Antibody Fv variants against a U-box domain-containing protein

The target is a U-box domain-containing protein from Adineta steineri.

Target sequence: MENFKSLTCPITLARFIEPVIGSDCHTYERSAIVEWLQKHQTSPMTCQLMSIDSLRPNLAIKNLIDEISEITKTHQNSIPTDITPQIISDRPPPIPPRQSSKSINLDFR

Starting Fv, with heavy (HC) and light (LC) chains each numbered sequentially: VH: QITLKESGPTLVKPTQTLTLTCTVSGFSVEPALINWIRQPPGKALEWLGVIPILSTPYYNAAFMSRLTITKDNSKNQVVLTMNNMDPVDTATYYCARLVFIDGGFGLAYWGQGTLVTVSS VL: DIQMTQSPSSLSASVGDRVTITCKASQDIGTNLAWYQQKPGKAPKLLIYFASSRHTGVPDRFSGSGYGTDFTFTISSLQPEDIATYFCQQNEFPIMTFGQGTKLEIK

Predicted starting complex, target first:
Amino acid sequence: MENFKSLTCPITLARFIEPVIGSDCHTYERSAIVEWLQKHQTSPMTCQLMSIDSLRPNLAIKNLIDEISEITKTHQNSIPTDITPQIISDRPPPIPPRQSSKSINLDFR
Amino acid sequence: QITLKESGPTLVKPTQTLTLTCTVSGFSVEPALINWIRQPPGKALEWLGVIPILSTPYYNAAFMSRLTITKDNSKNQVVLTMNNMDPVDTATYYCARLVFIDGGFGLAYWGQGTLVTVSS
Amino acid sequence: DIQMTQSPSSLSASVGDRVTITCKASQDIGTNLAWYQQKPGKAPKLLIYFASSRHTGVPDRFSGSGYGTDFTFTISSLQPEDIATYFCQQNEFPIMTFGQGTKLEIK
């Protein structure tokens, strides 16, 4: 997984809680994309056919979000050294479902 | 072809309610992230709000007590309502589509803007 | 609220000059920053998104850089058609904020 992707759901504009990747190679919040696909059988990003059955957990993004949440809770008030969320933007923890970089993202920091 | 167009131009009196309609074509409004932005004459852009796919709008805190953004999927429209208008609210109002581009976001499509004048 | 402070507020430069505009966020926004060009009487046009990515059709002379709170927009060789006001915008969602703008003029 590219370590510079946004941690924001592209259809809700909220930080991911349960990120899932669709067959369109975009990552969504599970509850939002499921609600969309129950009414429409297409990707909200590409308008191509997409099904709920094609959704897979995005474990790289989920683990990253869980790490941020853990760091924020444990270091928010005790030490002069900052542990900032920006460290996460620089880590490339790949996840298997995006083999070909189909939703190619430029190298961002 | 992707287009957005704001209704107007509009003249309102102080204390009246402004209603602006953004009509889009070339894409469905339902999954789109339509924003409202305004620009007082000669001044900076001010973001007003966005209505996402689930139709729970987010608003600029400075305006949120006066703003309502709604979406009409059947007409392919987004509507801005702003209560209790004042002369300082005189501005060009834009609707714009926020898009996700290769891991980041940007306001890639804008309407031409519409002048709203608030005066006695 | 995340506030965006743009510098300078106005700038005069000659054709061919390297122009630099900075934008500072009041808190860490990662790379969630975009740059817009606005010519008089026109809607803004997206130039740069995600701090450094050039939008489709934007000439190579426009570039962006930065991370966290400090961001830079550069025109490597100023052209006459680059007369405009330039805005940065943070999009550390769900709330978005524009900088105050930088008016660029040709000497």
């Amino acid at each position: 997984m590219e370590n510079f992707k946004s941690l924001t759901c592209p259809i809700t504009l909220a930080r991911f809680i349960e990120p899932v990747i669709g067959s369109d190679c975009h990552t969504y919040e599970r509850s939002a994309i499921v609600e969309w696909l129950q009414k429409h059988q297409t990707s909200p990003m590409t308008c191509q056919l997409m099904s709920i059955d094609s959704l897979r957990p995005n474990l790289a993004i989920k683990n990253l979000i869980d790490e941020i949440s853990e760091i924020t809770k444990t270091h928010q008030n005790s030490i002069p050294t900052d542990i900032t969320p920006q460290i996460i933007s620089d880590r490339p923890p790949p996840i298997p479902p995006r083999q070909s970089s189909k939703s190619i993202n430029l190298d961002f920091r | 072809q992707i287009t957005l167009k704001e209704s107007g131009p509009t003249l309102v009196k102080p204390t009246q309610t402004l209603t602006l309609t953004c009509t889009v074509s070339g894409f469905s409004v339902e999954p789109a992230l339509i924003n409202w932005i305004r620009q007082p004459p000669g001044k900076a852009l001010e973001w007003l709000g966005v209505i996402p796919i689930l139709s729970t709008p987010y608003y600029n805190a400075a305006f949120m007590s006066r703003l309502t953004i709604t979406k009409d999927n059947s007409k392919n429209q987004v509507v801005l309502t702003m209560n209790n208008m004042d002369p300082v609210d005189t501005a060009t109002y834009y609707c714009a589509r926020l898009v996700f581009i290769d891991g980041g976001f940007g306001l890639a499509y804008w309407g031409q803007g519409t002048l709203v004048t608030v005066s006695s | 609220d995340i506030q965006m402070t743009q510098s300078p507020s106005s700038l005069s430069a000659s054709v061919g000059d390297r122009v630099t505009i900075t934008c500072k966020a009041s808190q860490d926004i990662g790379t969630n920053l975009a740059w817009y060009q606005q010519k008089p009487g026109k809607a803004p046009k997206l130039l740069i998104y995600f701090a450094s990515s050039r939008h489709t059709g934007v000439p190579d002379r426009f570039s962006g850089s930065g991370y966290g709170t400090d961001f830079t927009f550069t025109i490597s060789s100023l052209q006459p058609e680059d007369i405009a006001t330039y805005f940065c915008q943070q999009n550390e969602f769900p709330i978005m904020t524009f900088g105050q703008g930088t008016k660029l003029e040709i000497k």

All structures and binding outcomes here are computer predictions, not measurements.

The first trial is LC F93G, in CDR-L3, and predicted affinity improves. LC Phe93 lies against target Thr8 and Leu13, whereas glycine only grazes Leu13. The Fv shifts, bringing LC Pro94 onto target Leu13 and breaking the hydrogen bond from HC Tyr58 to the backbone of target Thr12. Removing the ring may let the loop settle more comfortably around that leucine. The edit is carried forward.

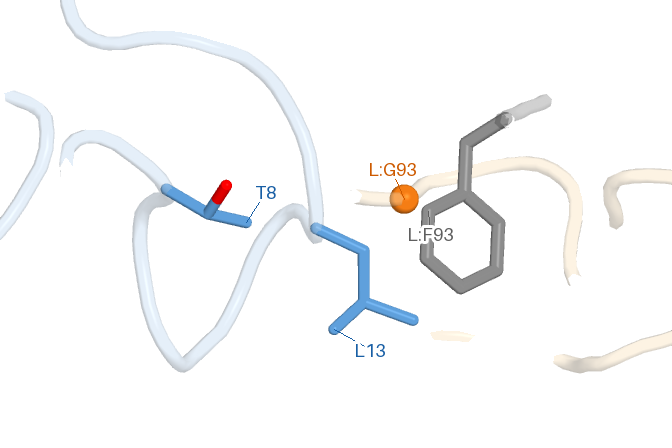
LC F93G with target Thr8 and Leu13, the old side chain in gray, the new residue in orange and the target in blue. Throughout, dashed lines are the polar contacts of just the one model drawn; the text counts only contacts that most of the models share.

With LC E92D, affinity will probably stay level with the best design so far, so the edit is not kept. LC Glu92 makes a salt bridge with target Arg15 and a backbone hydrogen bond to target Thr8. The shorter aspartate retains only the salt bridge, while LC Phe50 gains contact with target Asn3, perhaps offsetting the loss.

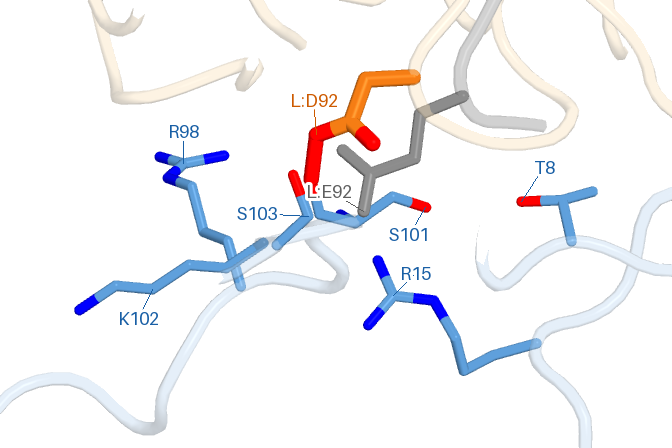
LC E92D with target residues including Thr8 and Arg15.

Modelled engagement of the target is essentially unchanged by LC F50I, in CDR-L2. The phenylalanine only brushes target Phe4, and isoleucine is similarly marginal beside target Asn3; elsewhere, HC Leu33 reaches target Ile11. In this pose the ring seems to have little to lose. The edit is set aside.

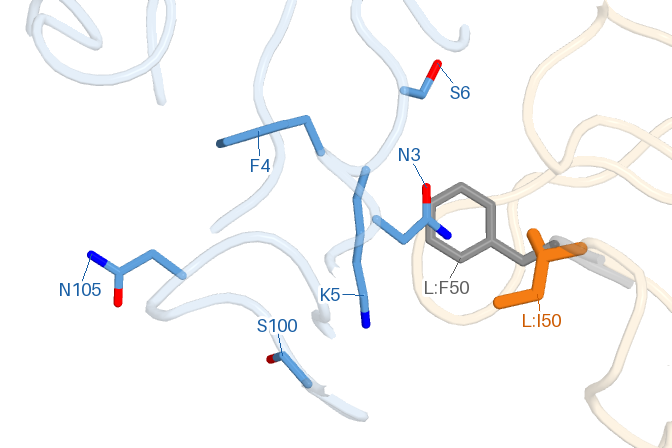
LC F50I with target residues including Asn3, Phe4, Lys5 and Ser6.

Following HC Y58H, in CDR-H2, the complex is predicted to be about equally stable. HC Tyr58, already without its hydrogen bond, skims target Thr12 and Ala14, and histidine skims Thr12 alone. Exchanging polar rings at so loose a contact appears to matter little, and tyrosine stays.

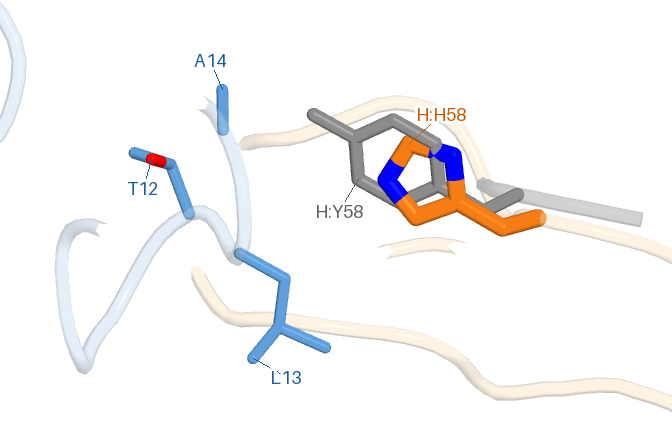
HC Y58H with target Thr12, Leu13 and Ala14.

Next is HC L33W, in CDR-H1, and predicted affinity falls sharply. HC Leu33 rests on target Leu13, a compact pairing of aliphatic side chains. The tryptophan variant cannot be placed reliably on the target, so its contacts are unknown, but the indole is plausibly too bulky for this space. Leucine is retained.

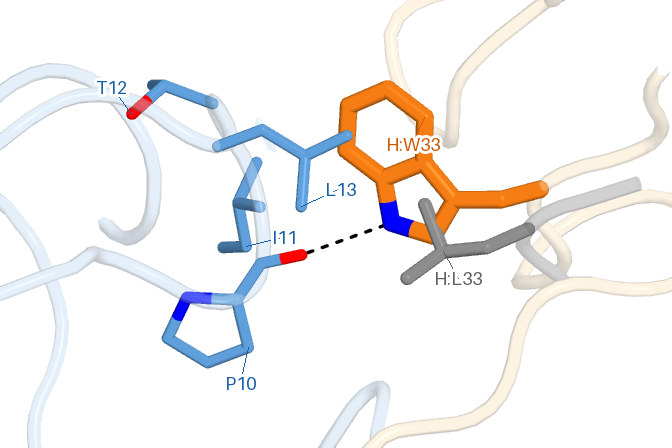
HC L33W with target Pro10, Ile11, Thr12 and Leu13.

With HC D102H, in CDR-H3, affinity is expected to stay put. Neither aspartate nor histidine holds a lasting contact with the target, which may be why removing the negative charge makes no clear difference. The edit is not kept.

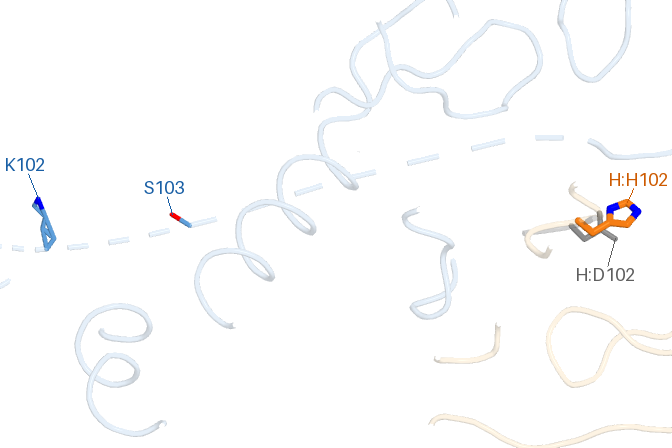
HC D102H with target Lys102 and Ser103.

The HC F105L variant, also in CDR-H3, is predicted to engage the target about as well as the best design so far. HC Phe105 covers target Thr8, Pro10 and Leu13, while leucine finds no consistent partner. Compensation in the shifted pose may explain the tie: HC Phe100 reaches target Leu13, HC Leu54 meets target Ile11, and HC Tyr58 again bonds to the backbone of target Thr12. Phenylalanine stays.

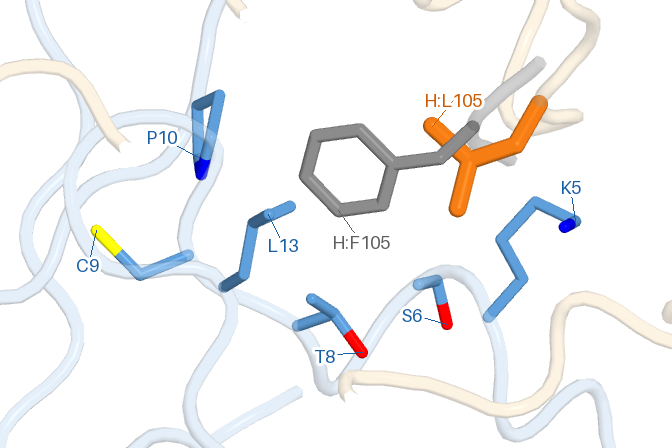
HC F105L with target residues including Thr8, Pro10 and Leu13.

Following HC L54M, in CDR-H2, the computed stability of the complex is much the same. Both hydrophobic side chains lean on Glu35 in a target helix, so methionine appears to do leucine's job. LC Phe50 gains packing with target Phe4 as LC Pro94 loses it with target Leu13. The edit is dropped.

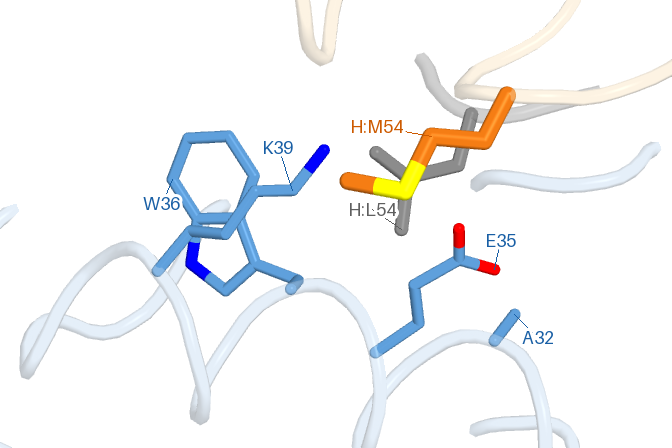
HC L54M with target Ala32, Glu35, Trp36 and Lys39.

The next edit is HC F100L, in CDR-H3, and predicted affinity improves. HC Phe100 touches target Pro10, His26 and Met45; leucine keeps only Pro10, and HC Leu98 leaves target Leu13. In exchange, HC Gly103 forms a main-chain hydrogen bond with the backbone of target Ser6, HC Leu54 meets target Ile11, and HC Tyr58 regains its bond to target Thr12. The smaller hydrophobe probably permits a better overall seating while still covering the proline. The edit is carried forward.

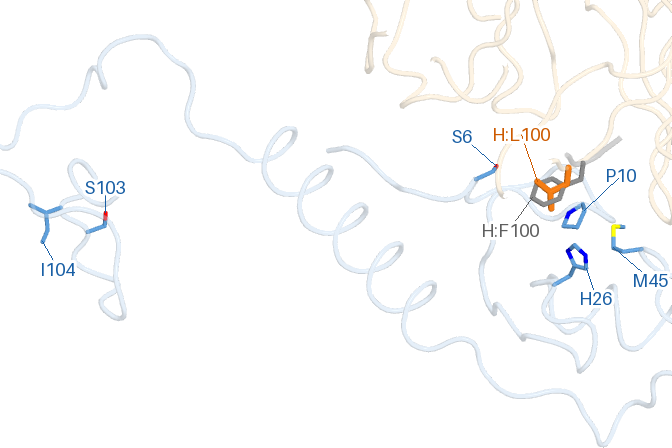
HC F100L with target residues including Ser6, Pro10, His26 and Met45.

With LC T31H, in CDR-L1, affinity is expected to hold steady. Threonine hardly reaches target Glu2, whereas histidine lies against Glu2 and Asn3 and hydrogen-bonds to the latter's backbone. LC Met96 also meets target Leu13. The contacts do not explain why these additions bring no benefit, and the edit is not kept.

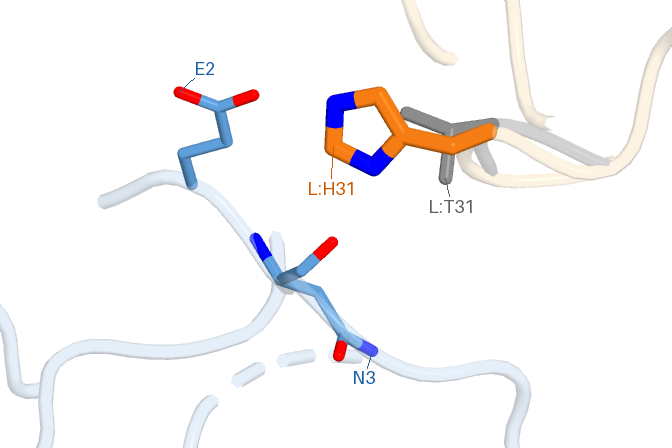
LC T31H with target Glu2 and Asn3, the old binder overlaid on the new pose.

Modelled engagement weakens in the HC L100Q variant. Glutamine still sits on target Pro10, as leucine does, but HC Leu54 loses target Ile11 and Glu35, and HC Glu30 trades its hydrogen bond to target His40 for a salt bridge with target Lys39. Added packing by HC Leu33 and HC Leu98 apparently fails to compensate. A polar amide likely suits the nonpolar proline ring less well, and leucine remains.

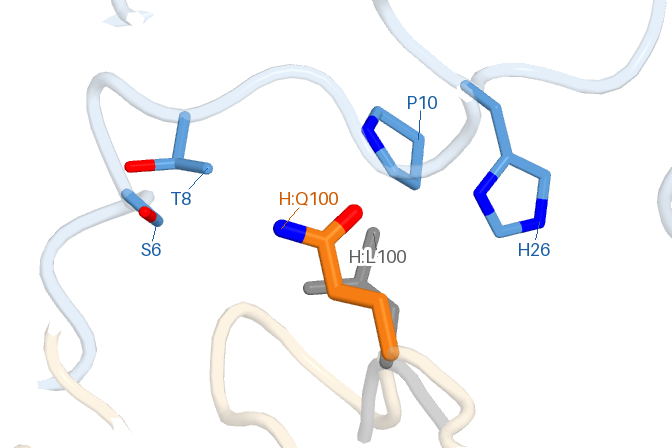
HC L100Q with target Ser6, Thr8, Pro10 and His26.

Following LC F50D, the complex is predicted to be far less stable. In the best design so far, LC Phe50 lies along target Phe4, Lys5 and Ser6. Aspartate replaces this with a salt bridge to Lys5, while HC Gly103 and HC Phe105 lose target Ser6 and LC Glu92 loses its bond to target Thr8. A charge pair seems a poor substitute for nonpolar surface that helps position this target loop. The edit is discarded.

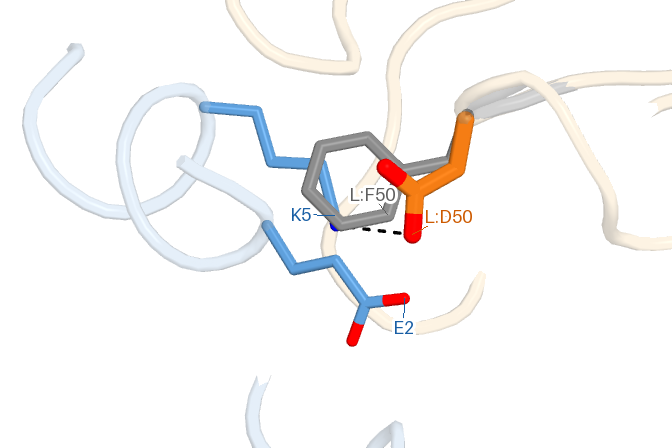
LC F50D with target Glu2 and Lys5, the old binder overlaid on the new pose.

Next is LC F50L, and predicted affinity is maintained. Leucine makes only glancing contact with target Phe4 and Lys5, where the ring packs fully, but LC Thr31 gains a hydrogen bond to the backbone of target Phe4. Taken with the isoleucine and aspartate results, this suggests that hydrophobic character matters more here than aromaticity. Phenylalanine stays.

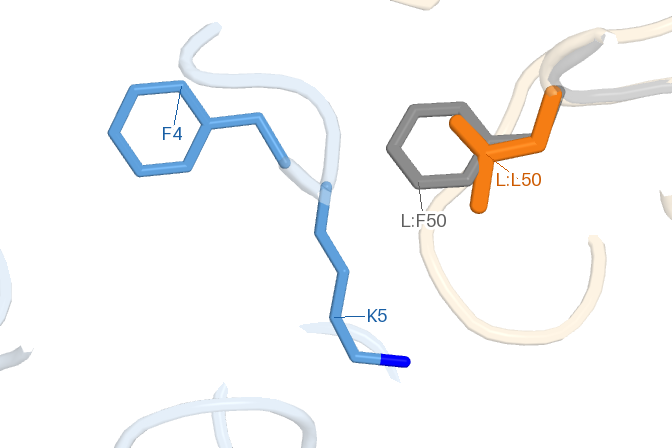
LC F50L with target Phe4 and Lys5, the old binder overlaid on the new pose.

With HC F105L, now made alongside HC Leu100, affinity is expected to drop steeply. The ring spans target Ser6, Thr8, Pro10 and Leu13, and leucine holds none of them. HC Gly103 loses its bond to target Ser6, and LC Phe50 comes away from target Lys5 and Ser6. The design that tolerates this same edit differs only in having HC Phe100, so that ring may provide a backup that HC Leu100 cannot. HC Phe105 is retained.

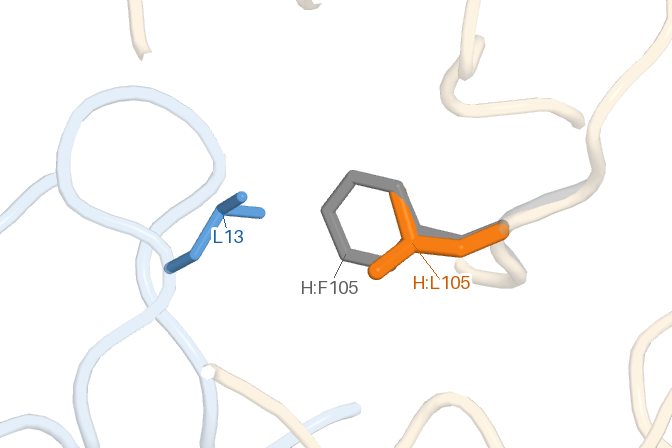
HC F105L with target Leu13, the old binder overlaid on the new pose.

Predicted engagement is about unchanged in the LC N32D variant, in CDR-L1. Asparagine's faint contact with target Ser6 becomes a hydrogen bond, and LC Met96 meets target Leu13. The cost of stripping water from a carboxylate may cancel the gain. The edit is set aside.

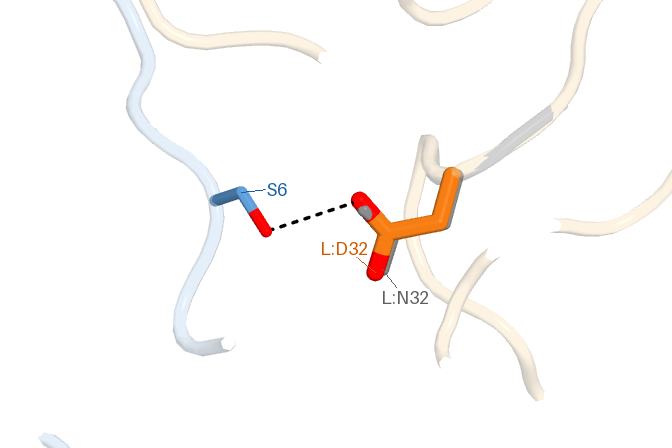
LC N32D with target Ser6, the old binder overlaid on the new pose.

Following LC P94R, in CDR-L3, the modelled complex is much less stable. Proline sits against target Leu13, whereas arginine only grazes that residue and target Asp90. Across the interface, HC Leu54 loses target Ile11 and Trp36, and HC Tyr58 loses its bond to target Thr12. A long, charged side chain probably suits this hydrophobic spot poorly, and the loop may also miss proline's rigidity. Proline stays.

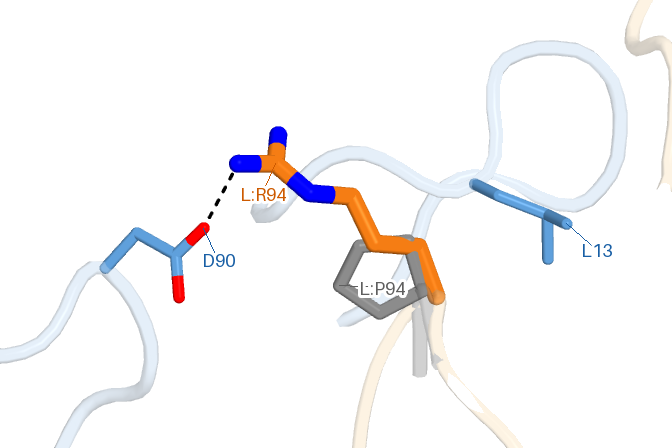
LC P94R with target Leu13 and Asp90, the old binder overlaid on the new pose.

The next edit is HC P52T, in CDR-H2, and predicted affinity improves. Proline contacts target Thr12 and Leu13, and threonine keeps only Leu13. LC Asn32 gains a hydrogen bond to target Ser6, but HC Ile53 and HC Tyr58 lose theirs to the backbones of target Ile11 and Thr12, and HC Leu54 leaves target Trp36. Replacing proline may relax the loop, although the contacts alone do not account for the improvement. The edit is carried forward.

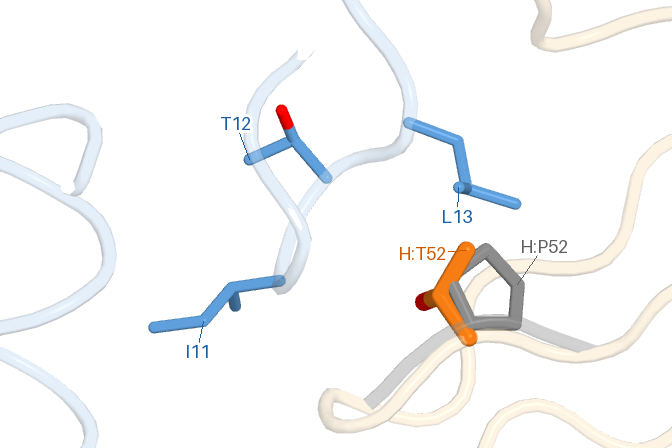
HC P52T with target Ile11, Thr12 and Leu13, the old binder overlaid on the new pose.

With LC G30S, in CDR-L1, affinity is expected to stay about the same. Glycine has no persistent contact, and serine just reaches target Arg91. In the shifted pose, LC Glu92 packs and forms a salt bridge with that arginine, and framework LC Tyr67 meets target Pro94. This proline-rich target segment may be too mobile to reward such contacts. The edit is not kept.

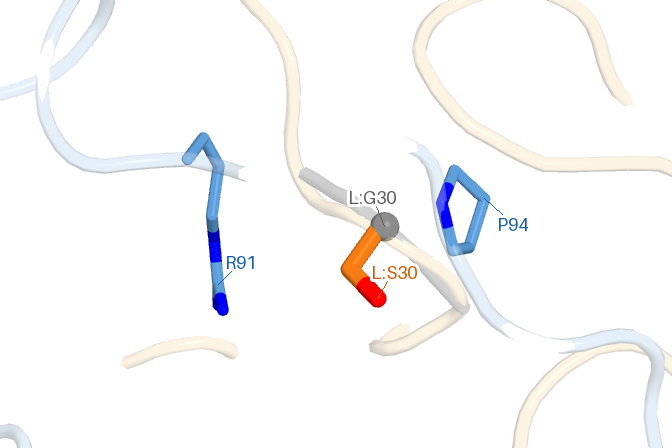
LC G30S with target Arg91 and Pro94, the old binder overlaid on the new pose.

The best design of the series combines HC P52T/F100L with LC F93G and is predicted to bind far better than the starting Fv.

Final sequence: VH: QITLKESGPTLVKPTQTLTLTCTVSGFSVEPALINWIRQPPGKALEWLGVITILSTPYYNAAFMSRLTITKDNSKNQVVLTMNNMDPVDTATYYCARLVLIDGGFGLAYWGQGTLVTVSS VL: DIQMTQSPSSLSASVGDRVTITCKASQDIGTNLAWYQQKPGKAPKLLIYFASSRHTGVPDRFSGSGYGTDFTFTISSLQPEDIATYFCQQNEGPIMTFGQGTKLEIK

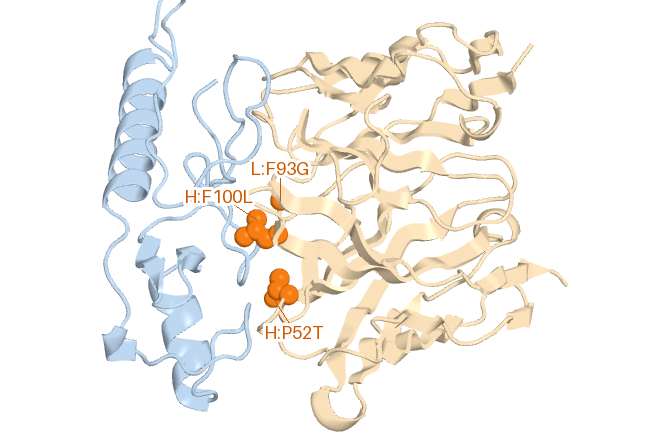
The whole final complex, with the target in pale blue, the binder in pale orange, and HC P52T/F100L and LC F93G marked as orange spheres.

The predictions favor a mostly hydrophobic surface fitted around the target loop from Phe4 to Leu13. Target Leu13 is its center, surrounded by HC Leu33, Val50, Thr52 and Phe105 and by LC Pro94 and Met96. On one side, HC Glu30, Pro31, Ile53 and Leu54 cover target Ile11 and the region around the helix bearing Trp36. On the other, HC Gly103 and LC Asn32 hydrogen-bond to target Ser6, and the LC Glu92 backbone bonds to target Thr8.

The preferred residues are mostly compact: glycine at LC 93, proline at LC 94, threonine at HC 52, and leucine at HC 33 and HC 100. With HC Leu100 against target Pro10, the aromatic ring at HC 105 should stay. LC 50 favors a hydrophobic side chain, which need not be aromatic, and HC 54 accepts leucine or methionine. The predictions argue against great bulk at HC 33, a polar amide at HC 100, an acid at LC 50 and a long basic residue at LC 94. Extra polar contacts from CDR-L1 bring no clear predicted gain, and an edit tolerated in one design needs checking again once its neighbors change.